The starting design was a nanobody set against a putative ABC transporter ATP-binding protein from Actinoplanes, with its CDR3 running along a target strand. All structures and binding outcomes here were predicted by computation, and none came from an assay.

Target: MPVLTATAAGVRHHRRWLFHDLDVTVSPGDKVAIIGPPGSGRTTVLLALTRRFRLSAGQVQLDGAAALGHVPGVSEPENVLTAAELVRERSLLEGRPPRQQVDWHGLDPALRGFELSPYQRQVLGLIQAQVAQPQLIALDAIDEGLNAAEREQLQALIDEIAATGVAVLMTARDIDETRVATVIRLGGDQ

Starting nanobody: QVQLQESGGGLVQAGGSLRLSCAASGIISIPNKMAWYRQTPGKQRERIAIIKPDGKALYVDSVKGRFTISRDDAKNTMYLQMNSLIPEDTAVYYCNLRQRRTVTINQFWGRGTQVTVSS

In silico complex, binder last:
Amino acid sequence: MPVLTATAAGVRHHRRWLFHDLDVTVSPGDKVAIIGPPGSGRTTVLLALTRRFRLSAGQVQLDGAAALGHVPGVSEPENVLTAAELVRERSLLEGRPPRQQVDWHGLDPALRGFELSPYQRQVLGLIQAQVAQPQLIALDAIDEGLNAAEREQLQALIDEIAATGVAVLMTARDIDETRVATVIRLGGDQ
Amino acid sequence: QVQLQESGGGLVQAGGSLRLSCAASGIISIPNKMAWYRQTPGKQRERIAIIKPDGKALYVDSVKGRFTISRDDAKNTMYLQMNSLIPEDTAVYYCNLRQRRTVTINQFWGRGTQVTVSS
């Protein structure tokens, strides 16, 4: 049973297609990468597939909840709040009781938003997204500002989450494509 | 739905040969690329050979001249002939198939077959 089905999806801006004829089916536990150069529309595809951006053509069907993790400019930590406060805030917004125990994956919950590295922002985003117990999590720019070890650590955490049956949608300029079932490649090359 | 099944792995002495096969079922009638990957523990899976629908093959330097990828579309089977094997070739070998439609690339994997080259 698919979590997400996109059929001939497209978004047009100022009479130009950002993308069109996008077909994708996402099953529980699938990992899907949206890759391309800066400015190729990766975030727009991510938001359109999670029904947070209006389509100009086609349709997207979601079966269950799709939650955003770290999406710069859309869903990102406030500078003055600690990681613990940010997770608590997400729990309140989702109508969930505060957790007794949170697996922080090595993140210091006392760090404030301005103190978080790009890697730590991604980890916090995953923790926050999981509050809703979603069928799908969307992450943006998972390669940005991360060194090779951090990229592998983040991918391993994504793989762990996917192994529980949660689908994960992610954007990057490039990633290890062997770790995903589907690649959406933007920017016009082969 | 495409399903891939590898066979032909095993234990071989250095200098020996093996032939891997990958049988594909459920192939959709759109062009596809097929490839062999290998993986050693703790390392990323590496594509070592790829073959296009037109039969053109590309190889990484470490296997060029020793390995030959081929496909038999009548049997929906891809092969990897591995000659002059060295202990560094020891890995799990995976069959991969990619199909592209517009911007979307779906890929499929076999379960893998172990190749062990003893010194």

Numbering is sequential along each chain, with no antibody scheme. Binder residues 103, 105 and 107 made backbone hydrogen bonds with target Arg185, Val183 and Ala181, respectively. Binder Arg98 and Arg101 formed salt bridges with target Glu177 and Asp23, while framework Tyr37, Arg45 and Trp109 rested against the target's helical Thr178. Every mutation was made in the binder, on the incumbent, the best design so far.

The first mutant changed arginine 98 to aspartate and isoleucine 105 to leucine, both in CDR3, and predicted binding deteriorated sharply. No reliable pose emerged. Aspartate could repel target Glu177, and leucine might fit Val183 and Arg185 less snugly than isoleucine had, but the effects could not be separated.

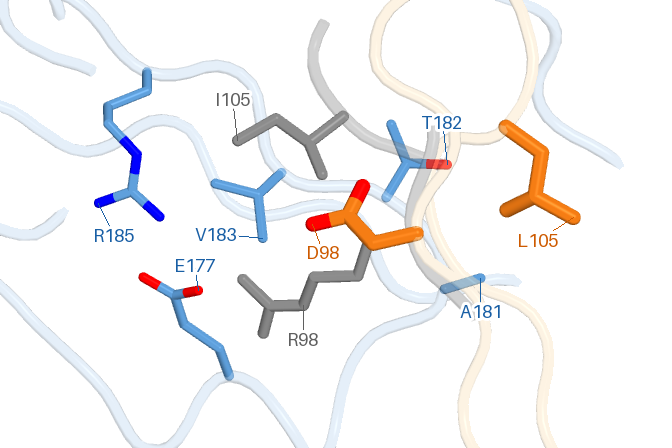
Arginine 98 to aspartate and isoleucine 105 to leucine, overlaid on the earlier pose near Glu177, Val183 and Arg185, with old side chains gray, new ones orange and target residues blue. Each close-up shows one of several predicted models, with close polar atoms joined by dashes; a bond that most other predictions lack is treated as absent in the text.

With arginine 98 to glutamine alone, the target was predicted to be held far more weakly, again without a dependable pose. Arg98 had lain near the like-charged target Arg185, but its salt bridge to Glu177 apparently outweighed that cost in this background.

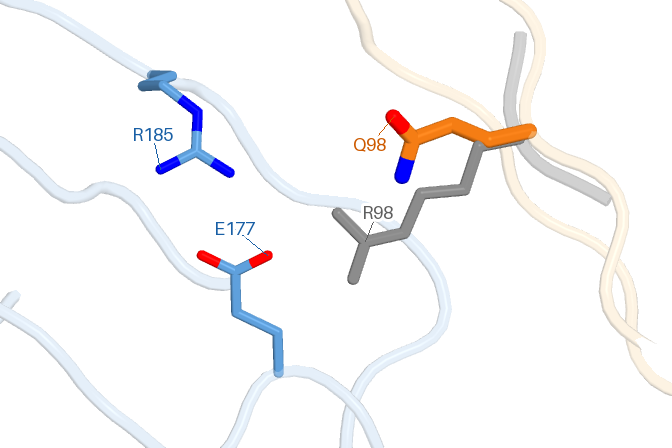
Arginine 98 to glutamine, overlaid on the earlier pose near target Glu177 and Arg185.

Threonine 104 to leucine, in CDR3, was a large computed regression from the incumbent. Threonine had hydrogen-bonded to the target's Asp23 backbone and touched Val24, whereas the mutant could not be placed confidently. Leucine may have been too bulky, or less suited to an extended backbone than a beta-branched residue.

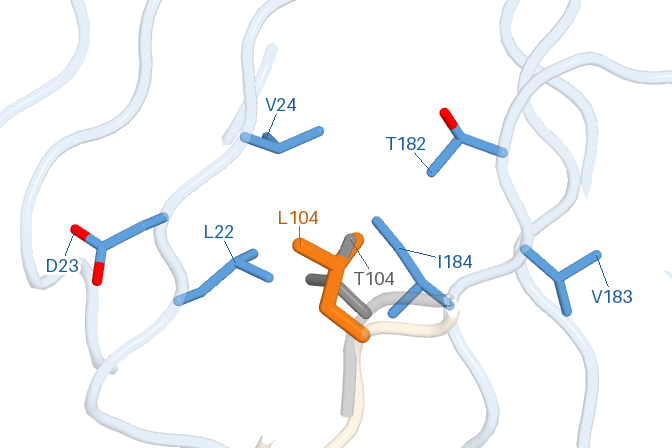
Threonine 104 to leucine beside target Leu22, Asp23 and Val24.

For valine 103 to isoleucine, in CDR3, the predicted binding outlook was positive. The backbone bond to target Arg185 remained, while hydrophobic contact shifted from Ile184 and Leu186 to Leu22 and Ile184. The extra carbon plausibly filled this patch better, although binder Ile105 lost its packing against Val183 and Arg185. This mutant became the incumbent.

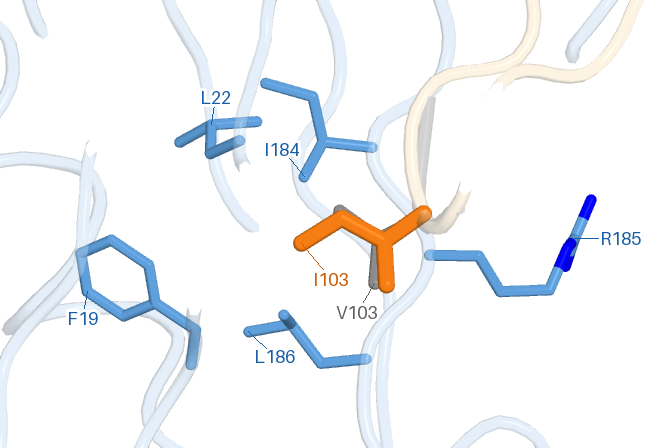
Valine 103 to isoleucine among target Leu22, Ile184 and Leu186.

Threonine 104 to aspartate with isoleucine 105 to valine gave an estimated affinity far below the incumbent's, and no settled pose. Aspartate might have been unwelcome near target Asp23 and the nonpolar Val24. Valine also shortened the residue paired with Val183, so the cause stayed open.

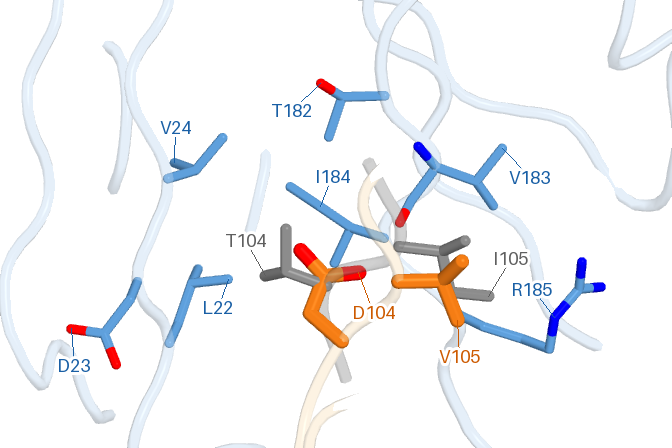
Threonine 104 to aspartate and isoleucine 105 to valine, overlaid on the earlier pose near target Asp23, Val24 and Val183.

When CDR3 arginine 100 went to leucine and isoleucine 103 to proline, modelled binding fell steeply and no convincing complex formed. Leucine removed a positive charge near target Arg185. Proline, lacking an amide hydrogen, probably disrupted backbone pairing with that same residue, though it was not tested alone.

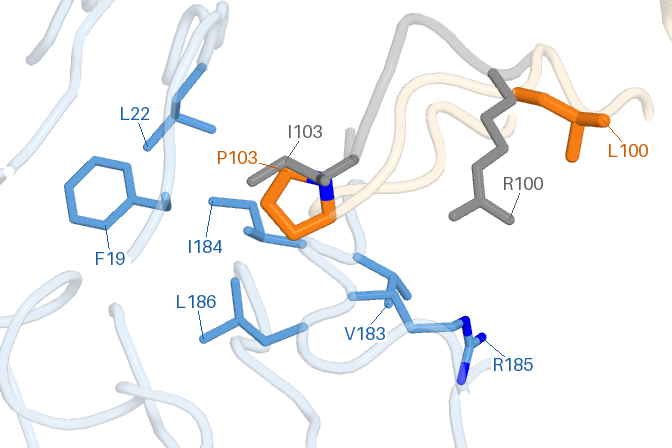
Arginine 100 to leucine and isoleucine 103 to proline, overlaid on the earlier pose near target Leu22, Ile184 and Arg185.

Isoleucine 103 to proline with CDR3 glutamine 107 to asparagine was expected to hold the target much more loosely, and its pose was uncertain. The shorter asparagine might not reach the target's Glu177 and Val180 backbone as glutamine had. Still, proline was common to both double mutants and the likelier suspect.

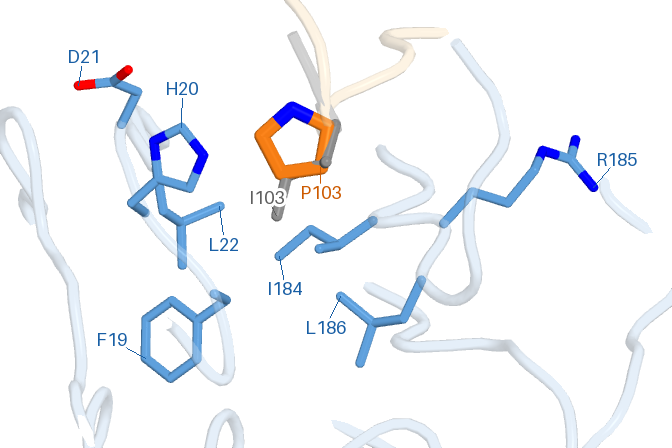
Isoleucine 103 to proline beside target Leu22, Ile184 and Arg185.

Isoleucine 103 to leucine marked a large predicted step back. Leucine kept the Arg185 backbone bond and Leu22 contact but exchanged target Ile184 for Leu186, and binder Gln107 stopped packing against Ala181. Since these side chains are isomers, shape seemed to matter beyond hydrophobicity.

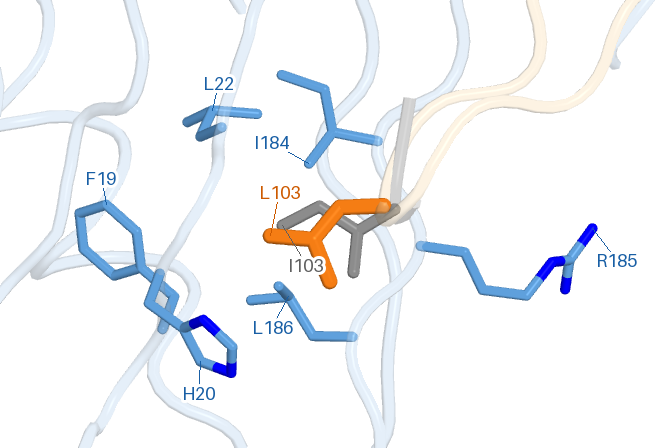
Isoleucine 103 to leucine among target Leu22, Ile184 and Leu186.

For threonine 104 to valine with glutamine 107 to isoleucine, the computed outlook was favorable. Val104 gave up the bond to target Asp23 and only grazed its surroundings. Ile107 lost glutamine's side-chain hydrogen bonds but lay against Glu177 and kept the Ala181 backbone bond. Binder Ile105 regained contact with Val183, while Thr102 lost its bond to Asp21. Beta-branched residues may have steadied the extended CDR3, but neither mutation could be credited alone. Both entered the incumbent.

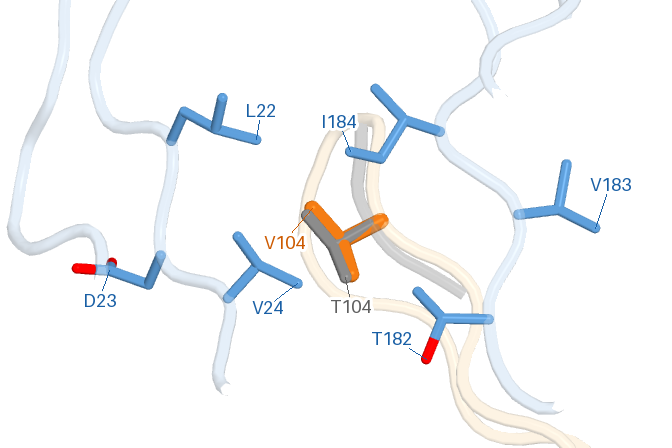
Threonine 104 to valine near target Leu22, Asp23, Val24 and Ile184.

Proline 31 to aspartate, in CDR1, had an estimated affinity close to the incumbent's. Neither residue touched the target consistently, and the mutation was not kept.

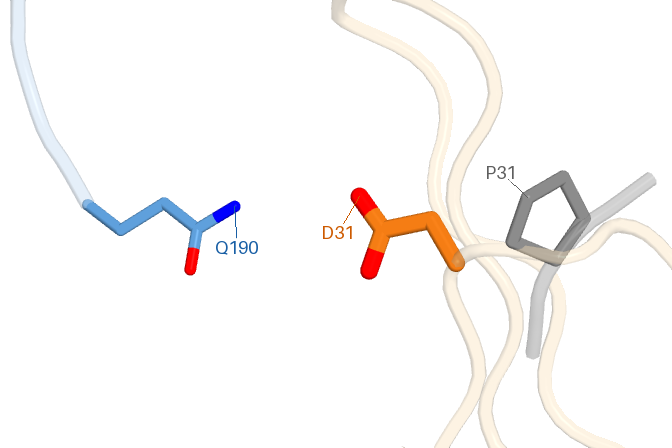
Proline 31 to aspartate, shown with target Gln190.

With glutamine 99 to aspartate and asparagine 106 to lysine, both in CDR3, predicted binding worsened greatly. Position 99 made no lasting target contact either way, while Lys106 retained a hydrogen bond to target Thr182 and added packing there. These contacts did not explain the drop.

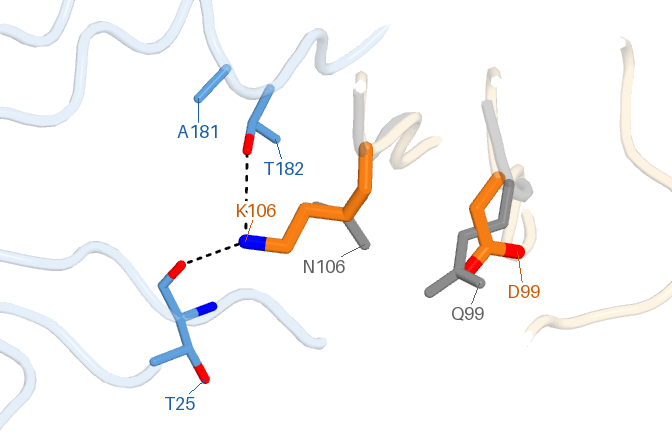
Glutamine 99 to aspartate and asparagine 106 to lysine, with target Thr25, Ala181 and Thr182.

Under arginine 98 to tyrosine, the modelled hold on the target was weaker. Tyrosine merely brushed target Glu177, suggesting that a neutral ring could not replace the salt bridge.

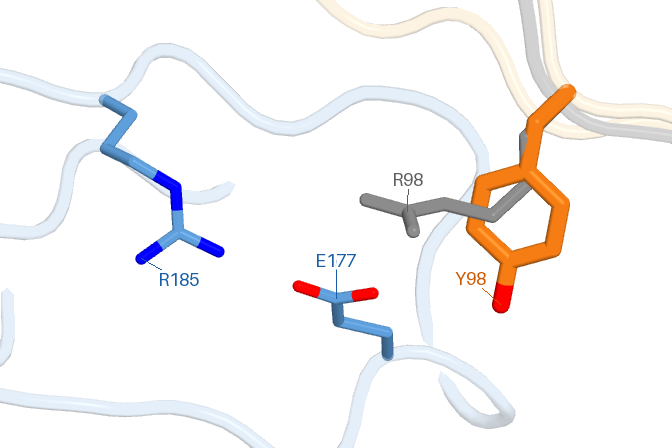
Arginine 98 to tyrosine near target Glu177 and Arg185.

Arginine 101 to histidine, in CDR3, brought essentially no predicted change from the incumbent, which stayed. Arg101 by now only skimmed target Asp23, as did histidine, so there was probably little to lose.

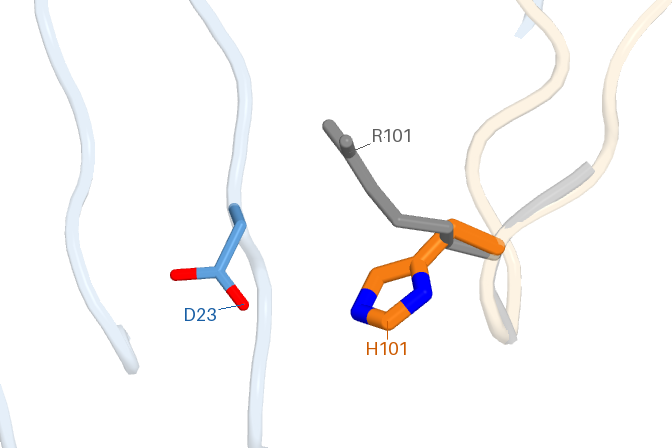
Arginine 101 to histidine beside target Asp23.

For CDR2 lysine 52 to tyrosine with arginine 98 to glutamine, the predicted outlook was neutral, and neither was retained. Position 52 made no stable target contact before or after. Gln98 hydrogen-bonded to target Glu177, and binder Ile107 gained contact with Ala181. The improved CDR3 may have made the salt bridge dispensable where it had earlier been needed, though a contribution from Tyr52 could not be excluded.

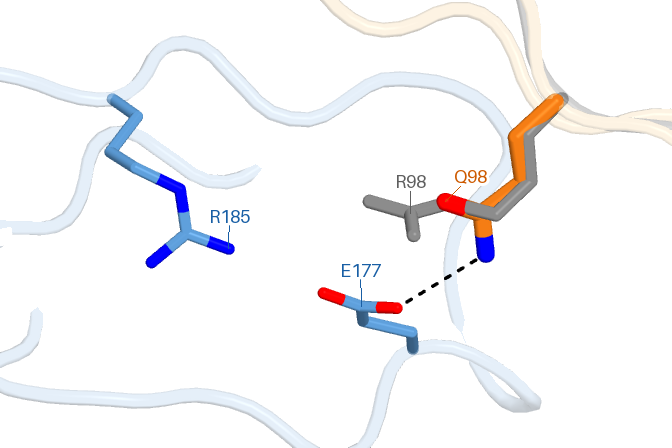
Arginine 98 to glutamine, shown with target Glu177 and Arg185.

Isoleucine 105 to alanine had an estimated affinity far lower than the incumbent's. The backbone bond to target Val183 survived, but side-chain packing there vanished, as did binder Ile107's contact with Glu177. Binder Arg100 moved away from Arg185 and touched Gln190. Backbone pairing alone was apparently insufficient.

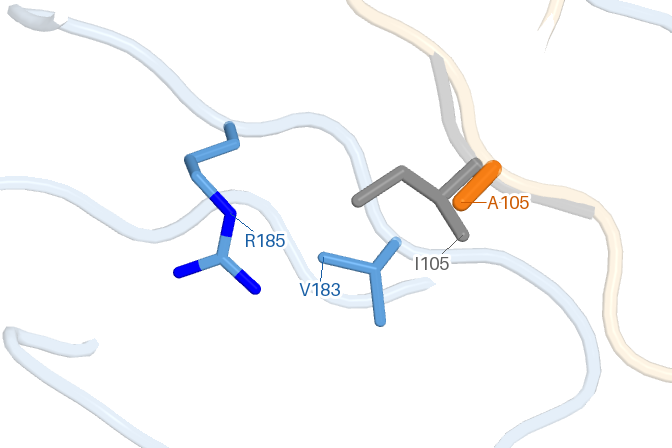
Isoleucine 105 to alanine beside target Val183 and Arg185.

The best design overall carried valine 103 to isoleucine, threonine 104 to valine and glutamine 107 to isoleucine. Its predicted binding was far better than the starting design's, with moderate confidence in the interface.

Final nanobody: QVQLQESGGGLVQAGGSLRLSCAASGIISIPNKMAWYRQTPGKQRERIAIIKPDGKALYVDSVKGRFTISRDDAKNTMYLQMNSLIPEDTAVYYCNLRQRRTIVINIFWGRGTQVTVSS

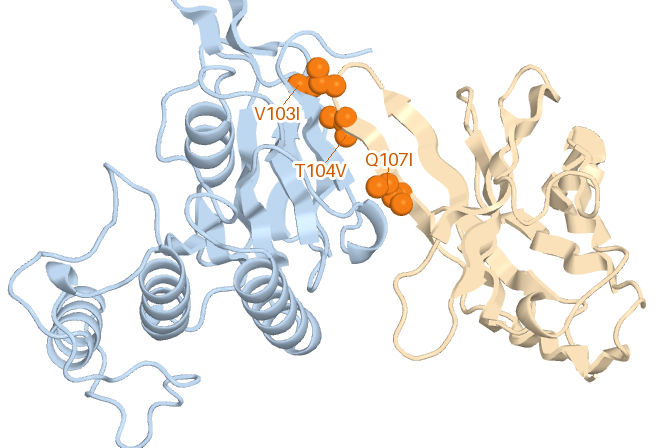
The final complex, with the target pale blue, the binder pale orange and side chains that differ from the start as orange spheres.

The predictions favored an extended CDR3 paired with target Ala181 to Arg185. Binder position 103 did best with isoleucine against Leu22 and Ile184, position 105 with isoleucine against Val183, and positions 104 and 107 with valine and isoleucine together. Arg98 was the safest partner for Glu177, with glutamine tolerated only in a later background. Asn106 bonded to Thr182, Arg100 reached Asp189 and Gln190, and the framework covered Thr178, though none of these was tested alone. Positions 31 and 101 appeared permissive. The predictions argued against leucine at 103 or 104, alanine at 105 and tyrosine at 98, and, from double mutants only, against proline at 103 and aspartate at 98 or 104.